Target, a CARDB domain-containing protein from a Euryarchaeota archaeon: MAPPPGIGVPSTGTILLTLENPTSAEETVRILIDDSEVAKLTIPAGATQRASLPIGISAGPATPTSLEAVTAGGKRLQQSVTLVPGGAVPVSLRLE

Starting antibody Fv: VH: EVQLVESGAEVKKPGSSVKVSCKASGGSFRNYGVTWVRQAPGQGLEWVGGFFPIGSGTNYAQKFQGRVTITADESTSTAYMELTSLTSEDTAVYYCARANFLQALGFDPWGQGTLVTVSS VL: DIQLTQSPSSLSASVGDRVTITCQASQDIDGFLNWYQQKPGKAPNLLIYDASSLHTGVPSRFRGSGSGTDFTFTISSLQPEDIATYYCQQGYPPPYTFGQGTRLEIK

Folding the sequences together gives this model.
Amino acid sequence: MAPPPGIGVPSTGTILLTLENPTSAEETVRILIDDSEVAKLTIPAGATQRASLPIGISAGPATPTSLEAVTAGGKRLQQSVTLVPGGAVPVSLRLE
Amino acid sequence: EVQLVESGAEVKKPGSSVKVSCKASGGSFRNYGVTWVRQAPGQGLEWVGGFFPIGSGTNYAQKFQGRVTITADESTSTAYMELTSLTSEDTAVYYCARANFLQALGFDPWGQGTLVTVSS
Amino acid sequence: DIQLTQSPSSLSASVGDRVTITCQASQDIDGFLNWYQQKPGKAPNLLIYDASSLHTGVPSRFRGSGSGTDFTFTISSLQPEDIATYYCQQGYPPPYTFGQGTRLEIK
Repeated sequence: MAPPPGIGVPSTGTILLTLENPTSAEETVRILIDDSEVAKLTIPAGATQRASLPIGISAGPATPTSLEAVTAGGKRLQQSVTLVPGGAVPVSLRLE
Repeated sequence: EVQLVESGAEVKKPGSSVKVSCKASGGSFRNYGVTWVRQAPGQGLEWVGGFFPIGSGTNYAQKFQGRVTITADESTSTAYMELTSLTSEDTAVYYCARANFLQALGFDPWGQGTLVTVSS
Repeated sequence: DIQLTQSPSSLSASVGDRVTITCQASQDIDGFLNWYQQKPGKAPNLLIYDASSLHTGVPSRFRGSGSGTDFTFTISSLQPEDIATYYCQQGYPPPYTFGQGTRLEIK
């Protein structure tokens, strides 16, 4: 019998997110992981926000994780990220 | 205001298992993770592992891999840590804490701690 | 696992003194470092997150700074209630780790 997932083996990968708001206005951004909203962030004009996002991943072959940032005005930034157990991937998104 | 309340102290024999619960009141684990940290008498803080709600992931410190299972029941706002094959070196206070991984806000709040004593 | 080394392991200082504690990471952790205070018999309390951000309700005499591998925690004017053990903790990717702690006493 195979051991249950997560016992003794990391079942997470991490996105190290840098989100840059170079605009002259404060932005409220929804963060979606695989089409599910996981947070709203408010980023002041000209500011950068960083986040460390541990994400549960399935056993087996690595599959892409979809990361999307959506502004209140409807602008969408999307990036596909391949995570491995215990790994970390930097992702930079710049609002325009 | 969120409070974390842990289950009561346990006295266990070597080779047995313990399961500690951690219930959130006044809030939930919504968009937060749960982490477990232990402290042996007179010693420092040691991270055991955590449950991460995005994708229902887990991660454990290497020394506990194979002996620890961390789960969460979002419907009851309760997290659990089970540690198996106990030895006297596992005698410690076990804390749960809420973690805000999205904003790197550290661990806050913490439970009151659960003393687990392993003796023959 | 990322190792965190605090210095000093213990210190004594007088009320009103400036107290400095350092934390060195075994690899670059950007700014993902937190500081906690723990008093005997109590759970730890978060003081500083993200290297330099003061947690809600924490007195302004507490300050954190640094990035990369070298971080500093400072109490600008030590108060009697600051007797505690202080821990740094990295929140980069898991597995998370703590420094060994710094025990602070009043002379």

The site consists mostly of strands, offering hydrophobic I33, V38, L53, P54 and I55 alongside polar T12 and S52 and charged R50. Antibody residues are marked heavy or light and numbered sequentially along each chain; unmarked residues belong to the target. All structures and outcomes come from a model scoring predicted interfaces, with nothing measured experimentally.

## Candidate 1

Heavy N31, in CDR-H1, grazes V38. What does heavy N31→L do?

Result: The candidate ranks level with the start, which remains the working design. Leucine only brushes E37 and V38, probably too peripheral to matter.

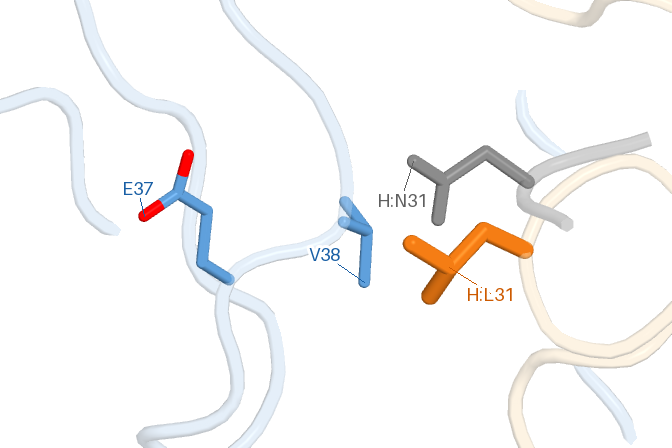
Heavy N31→L near E37 and V38, with the old side chain gray, the new orange and target residues blue. Only one of the repeated predictions is pictured each time, with dashes for its possible hydrogen bonds; some don't hold up in repeat predictions, and the text doesn't count them.

## Candidate 2

In CDR-H3, heavy F101 rests on P54, while heavy A104 has no stable contact. How does heavy F101→M + heavy A104→P fare?

Result: It scores above the start and becomes the working design. Methionine reaches V38; proline makes no lasting contact but may stiffen the loop. Either could be responsible.

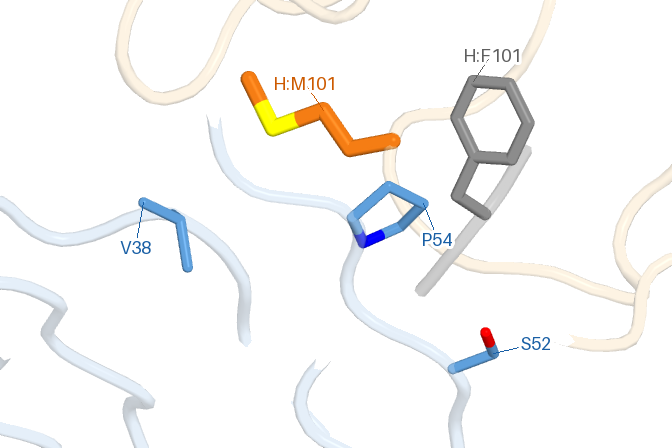
Heavy F101→M with V38, S52 and P54.

## Candidate 3

Heavy N59 (CDR-H2) hydrogen-bonds to T12, and light D30 (CDR-L1) forms a salt bridge with R50. What follows from heavy N59→Q + light D30→L?

Result: The pair ranks far lower. Glutamine only skims T12, leucine turns to L16, and the pose shifts. Losing both polar links may explain the drop.

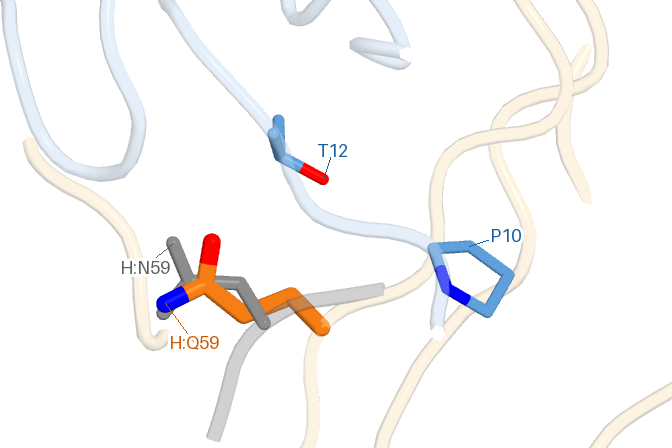
Heavy N59→Q beside P10 and T12.

## Candidate 4

Heavy Q103, in CDR-H3, shares a backbone hydrogen bond with S52. Where does heavy Q103→M rank?

Result: Higher, and it joins the working design. The new methionine has no steady contact, but heavy M101 leaves V38, takes over the S52 bond and lies against S52 and L53. The benefit seems indirect, through loop rearrangement.

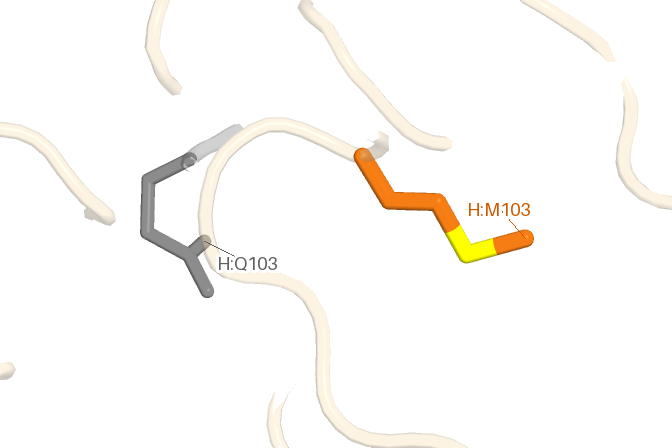
Heavy Q103→M, with the old binder overlaid on the new pose.

## Candidate 5

Heavy R30 (CDR-H1) has no stable contact; heavy M101 covers S52, L53 and P54. What about heavy R30→S + heavy M101→F?

Result: The ranking hardly moves, so neither is kept. Phenylalanine retains the S52 backbone bond and touches L53 and P54, suggesting that either large hydrophobic residue fits.

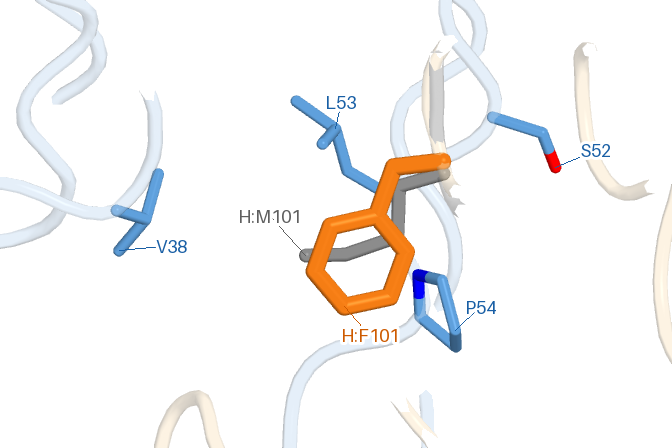
Heavy M101→F among V38, S52, L53 and P54.

## Candidate 6

Heavy F52, in CDR-H2, lies against P54. How does heavy F52→V compare?

Result: It scores far below the working design. Valine touches P54 and I55, but heavy M101, heavy P104 and heavy L105 lose their packing against S52. The aromatic ring, a good partner for proline, may help seat the whole interface.

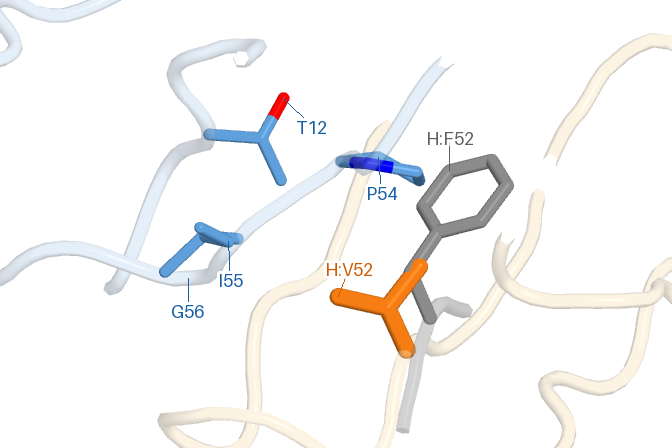
Heavy F52→V with T12, P54, I55 and G56.

## Candidate 7

Light G31 (CDR-L1) grazes R50, and the backbone of light G91 (CDR-L3) hydrogen-bonds to S52. What happens with light G31→W + light G91→L?

Result: This candidate ranks far lower. Tryptophan meets R50 and the S52 bond survives, but CDR-H3 loses its Q49 bond and R50 packing. Added bulk at either glycine may crowd that loop.

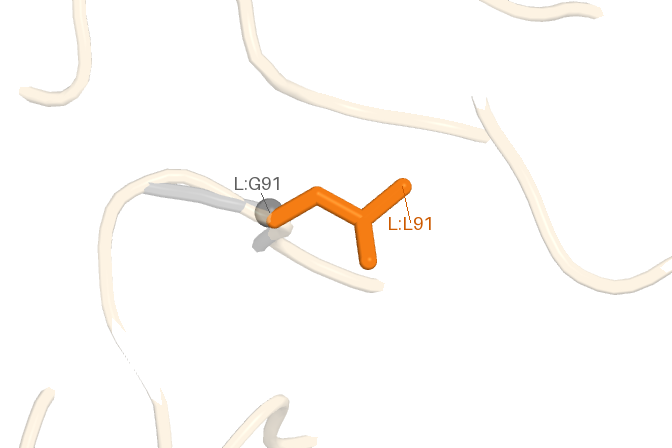
Light G91→L in close-up.

## Candidate 8

Heavy I54 (CDR-H2) nestles among I33, V38 and I55; light Y92 (CDR-L3) touches L16. Where does heavy I54→V + light Y92→N land?

Result: About level, leaving the working design unchanged. Valine keeps those hydrophobic partners and the backbone bond to G56, while asparagine retains L16 and bonds to S52 through its backbone. Both smaller residues apparently suffice.

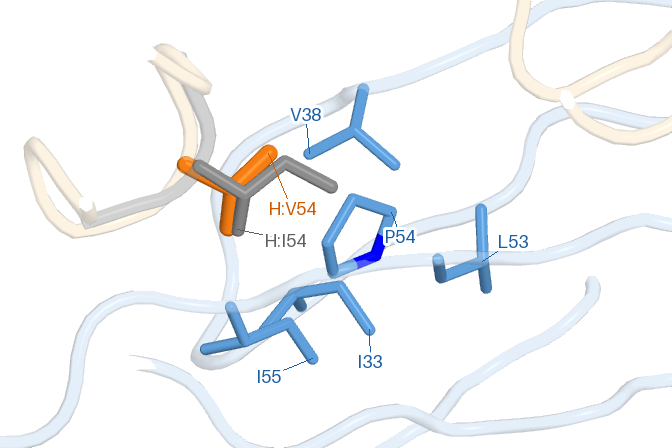
Heavy I54→V among I33, V38, L53, P54 and I55.

## Candidate 9

Heavy G55 (CDR-H2) brushes G56, while light F32 (CDR-L1) spans L16, R50 and S52. What does heavy G55→V + light F32→L bring?

Result: It ranks lower. The pose shifts, and valine takes the I55 contact and G56 bond from heavy I54. Leucine keeps only L16. Either the displacement or the lost ring could be the cost.

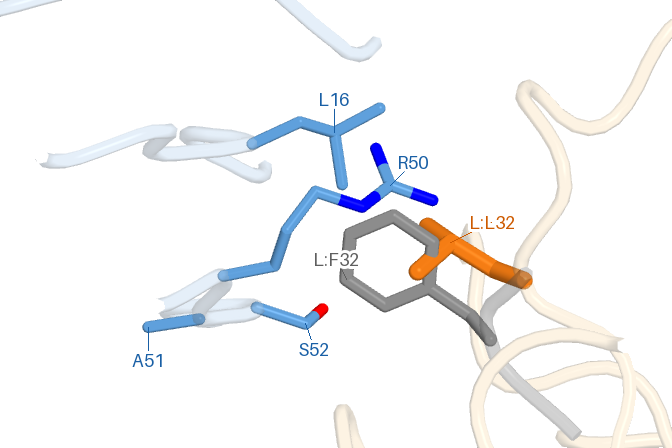
Light F32→L with L16, R50, A51 and S52.

## Candidate 10

Heavy L102 (CDR-H3) touches A39 and L41, and light D30 pairs with R50. How does heavy L102→D + light D30→E score?

Result: Much like the working design, which stays. Aspartate keeps L41 and the backbone bond to Q49; glutamate trades the salt bridge for a hydrogen bond to T18. That bridge therefore looks replaceable.

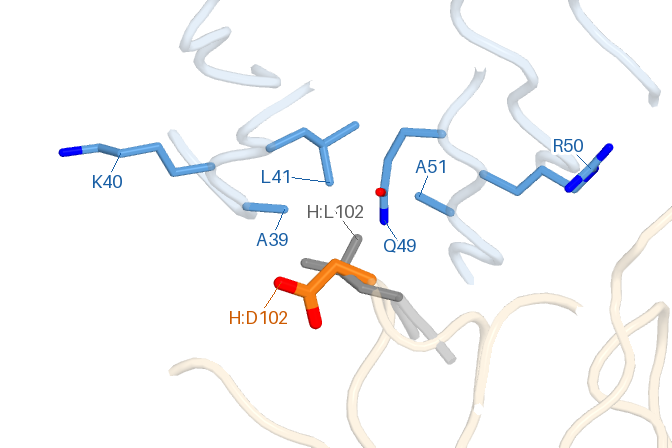
Heavy L102→D near A39, L41 and Q49.

## Candidate 11

Heavy N59 hydrogen-bonds to T12. What is the effect of heavy N59→D?

Result: Effectively a tie, so asparagine stays. The similarly sized aspartate holds T12, touches P10 and bonds to the S11 backbone, but the extra contacts bring no evident advantage.

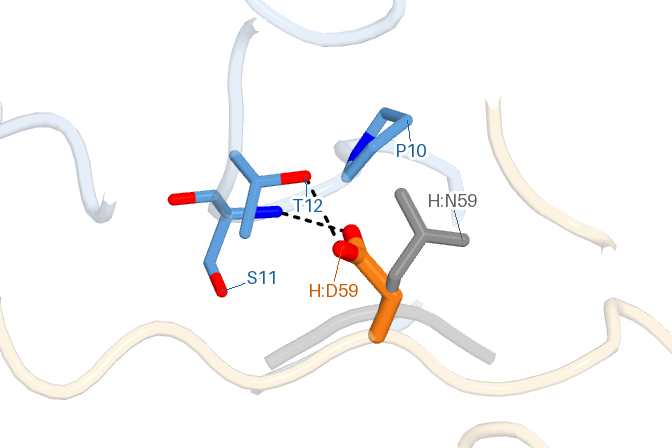
Heavy N59→D beside P10, S11 and T12.

## Candidate 12

Heavy G57 (CDR-H2) skims S11, T12 and G56; light Y92 rests on L16. What comes of heavy G57→S + light Y92→E?

Result: The rank holds steady, and neither is adopted. Serine bonds to T12 as heavy T58 and heavy N59 lose bonds to S11 and T12, possibly an even trade. Glutamate keeps L16 and adds a backbone bond to S52.

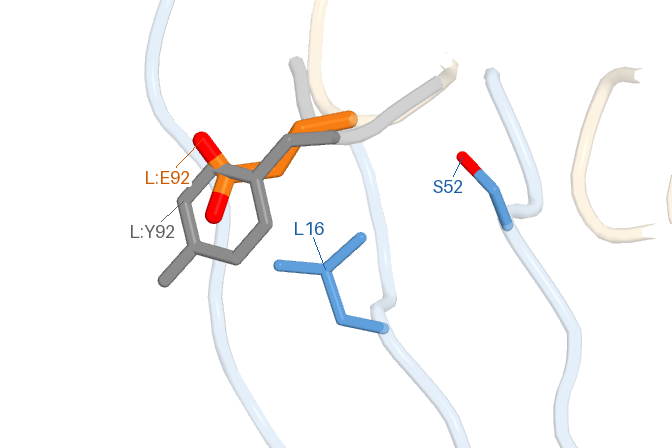
Light Y92→E with L16 and S52.

## Candidate 13

Heavy F52 presents its ring to P54. How does heavy F52→L perform?

Result: It scores below the working design. Leucine still reaches P54, but heavy I54 and heavy T58 lose backbone bonds to G56 and S11. Together with valine's larger drop, this suggests that size or aromatic shape matters here.

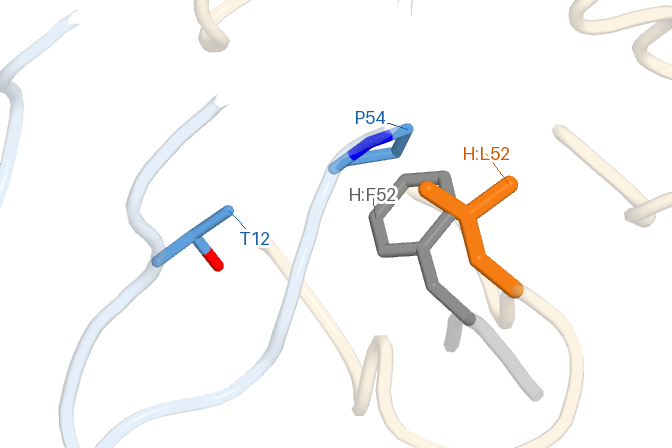
Heavy F52→L beside T12 and P54.

## Candidate 14

Heavy L105, in CDR-H3, sits against S52 and P54. What does heavy L105→P change?

Result: The candidate ranks lower. Proline has no lasting contact, the pose moves, and heavy M101 loses S52 and L53. Its short reach and constrained backbone probably disturb the loop's fit.

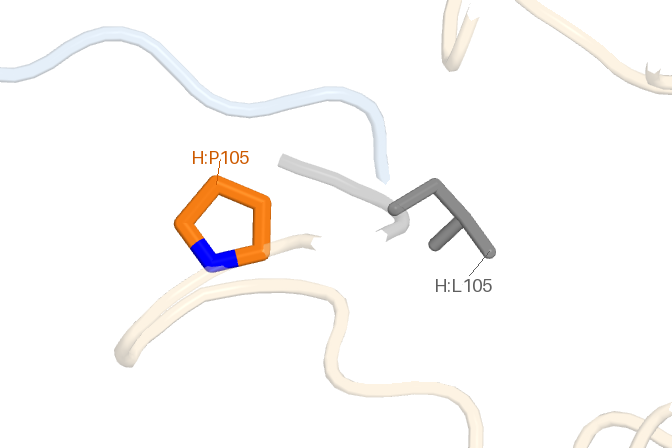
Heavy L105→P, with the old binder overlaid on the new pose.

## Candidate 15

Heavy M101 bonds to the S52 backbone and lies along S52, L53 and P54. Where does heavy M101→K rank?

Result: Far lower. Lysine moves to V38 and bonds to its backbone, while heavy L102 loses Q49 and heavy P104 loses R50 and A51. A charge seems ill suited to the hydrophobic patch that accepts methionine or phenylalanine.

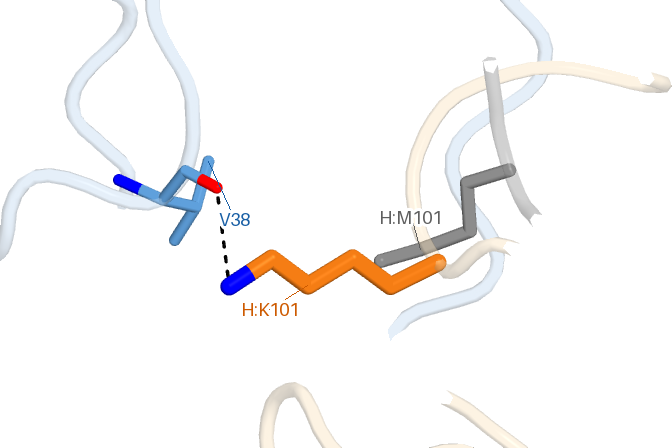
Heavy M101→K near V38, with the old binder overlaid on the new pose.

## Candidate 16

Light D30 pairs with R50, and light Y92 contacts L16. What about light D30→A + light Y92→L?

Result: Together they score below the working design. Leucine keeps L16, but alanine finds no steady partner. Since other replacements of light Y92 are tolerated, the lost acidic side chain is the likelier cause, though it is never tested alone.

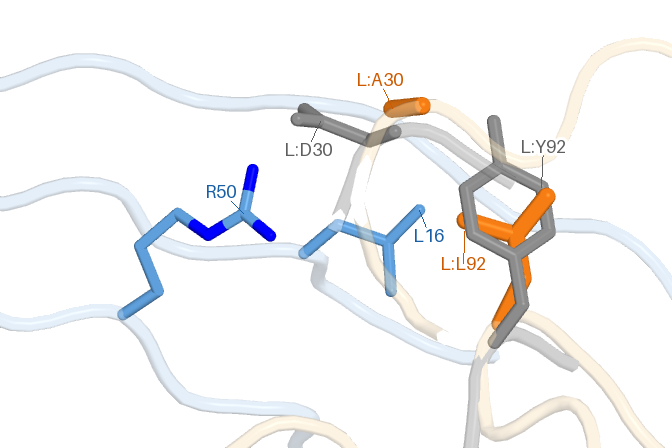
Light D30→A + light Y92→L with L16 and R50.

## Candidate 17

Light D50, in CDR-L2, also forms a salt bridge with the target's R50. How does light D50→R fare?

Result: It falls far below the working design. The new arginine bonds to the R50 backbone, but the salt bridge and heavy L102's bond to Q49 disappear. Placing like charges together is the probable penalty.

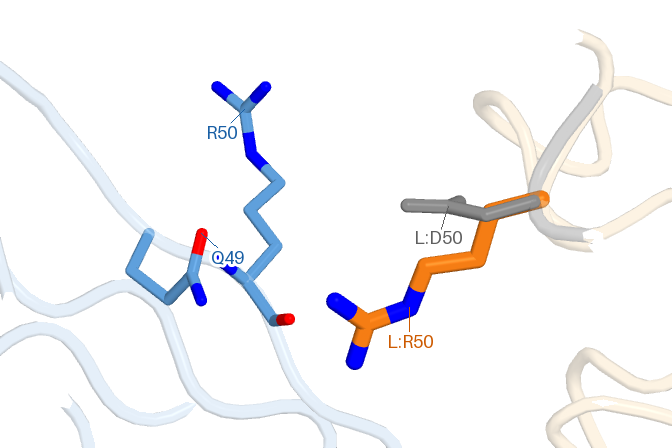
Light D50→R near Q49 and R50, with the old binder overlaid on the new pose.

## Candidate 18

Heavy G57 grazes S11, T12 and G56, while light P93 (CDR-L3) brushes T14 and A88. What does heavy G57→A + light P93→K do?

Result: It ranks higher and becomes the working design. Alanine meets I55; lysine lies against A88 and hydrogen-bonds to the G86 backbone. These gains may outweigh heavy T58's lost bonds to S11, though the mutations' contributions cannot be separated.

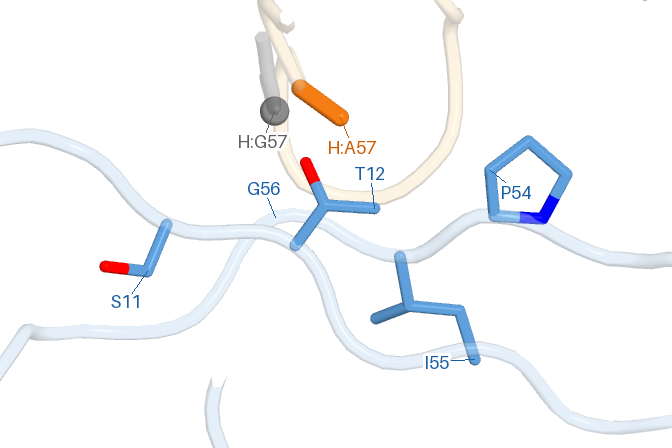
Heavy G57→A among S11, T12, P54, I55 and G56.

## What the predictions favor

Candidate 18 is the best overall, ranking far above the start with a confidently predicted interface. It carries heavy G57→A + heavy F101→M + heavy Q103→M + heavy A104→P + light P93→K.

Final design: VH: EVQLVESGAEVKKPGSSVKVSCKASGGSFRNYGVTWVRQAPGQGLEWVGGFFPIGSATNYAQKFQGRVTITADESTSTAYMELTSLTSEDTAVYYCARANMLMPLGFDPWGQGTLVTVSS VL: DIQLTQSPSSLSASVGDRVTITCQASQDIDGFLNWYQQKPGKAPNLLIYDASSLHTGVPSRFRGSGSGTDFTFTISSLQPEDIATYYCQQGYKPPYTFGQGTRLEIK

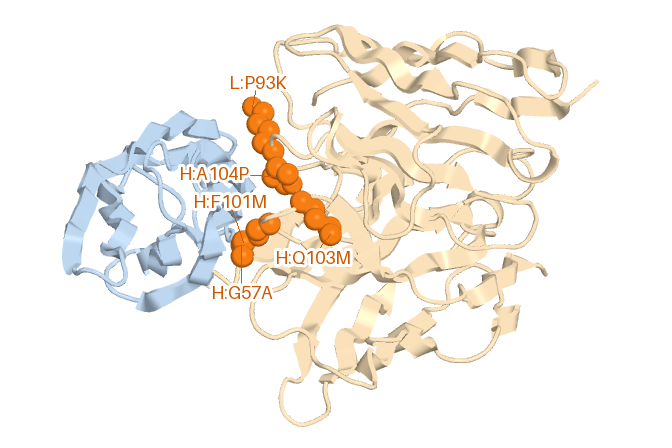
The final complex, with the target pale blue, the binder pale orange and mutated side chains as orange spheres.

The predictions favor hydrophobic cover over L53, P54 and I55: an aromatic ring at heavy 52, isoleucine or valine at heavy 54, methionine or phenylalanine at heavy 101, and leucine at heavy 105. Backbone hydrogen bonds to Q49, S52 and G56 accompany this packing, and methionine at heavy 103 appears to help indirectly.

Around R50, they favor aspartate at light 50 and, less certainly, an acid at light 30 and phenylalanine at light 32. Heavy 31, heavy 102 and light 92 look more permissive. The changes to avoid are smaller aliphatic residues at heavy 52, positive charge at heavy 101 or light 50, proline at heavy 105, and bulk at light 31 and light 91 together.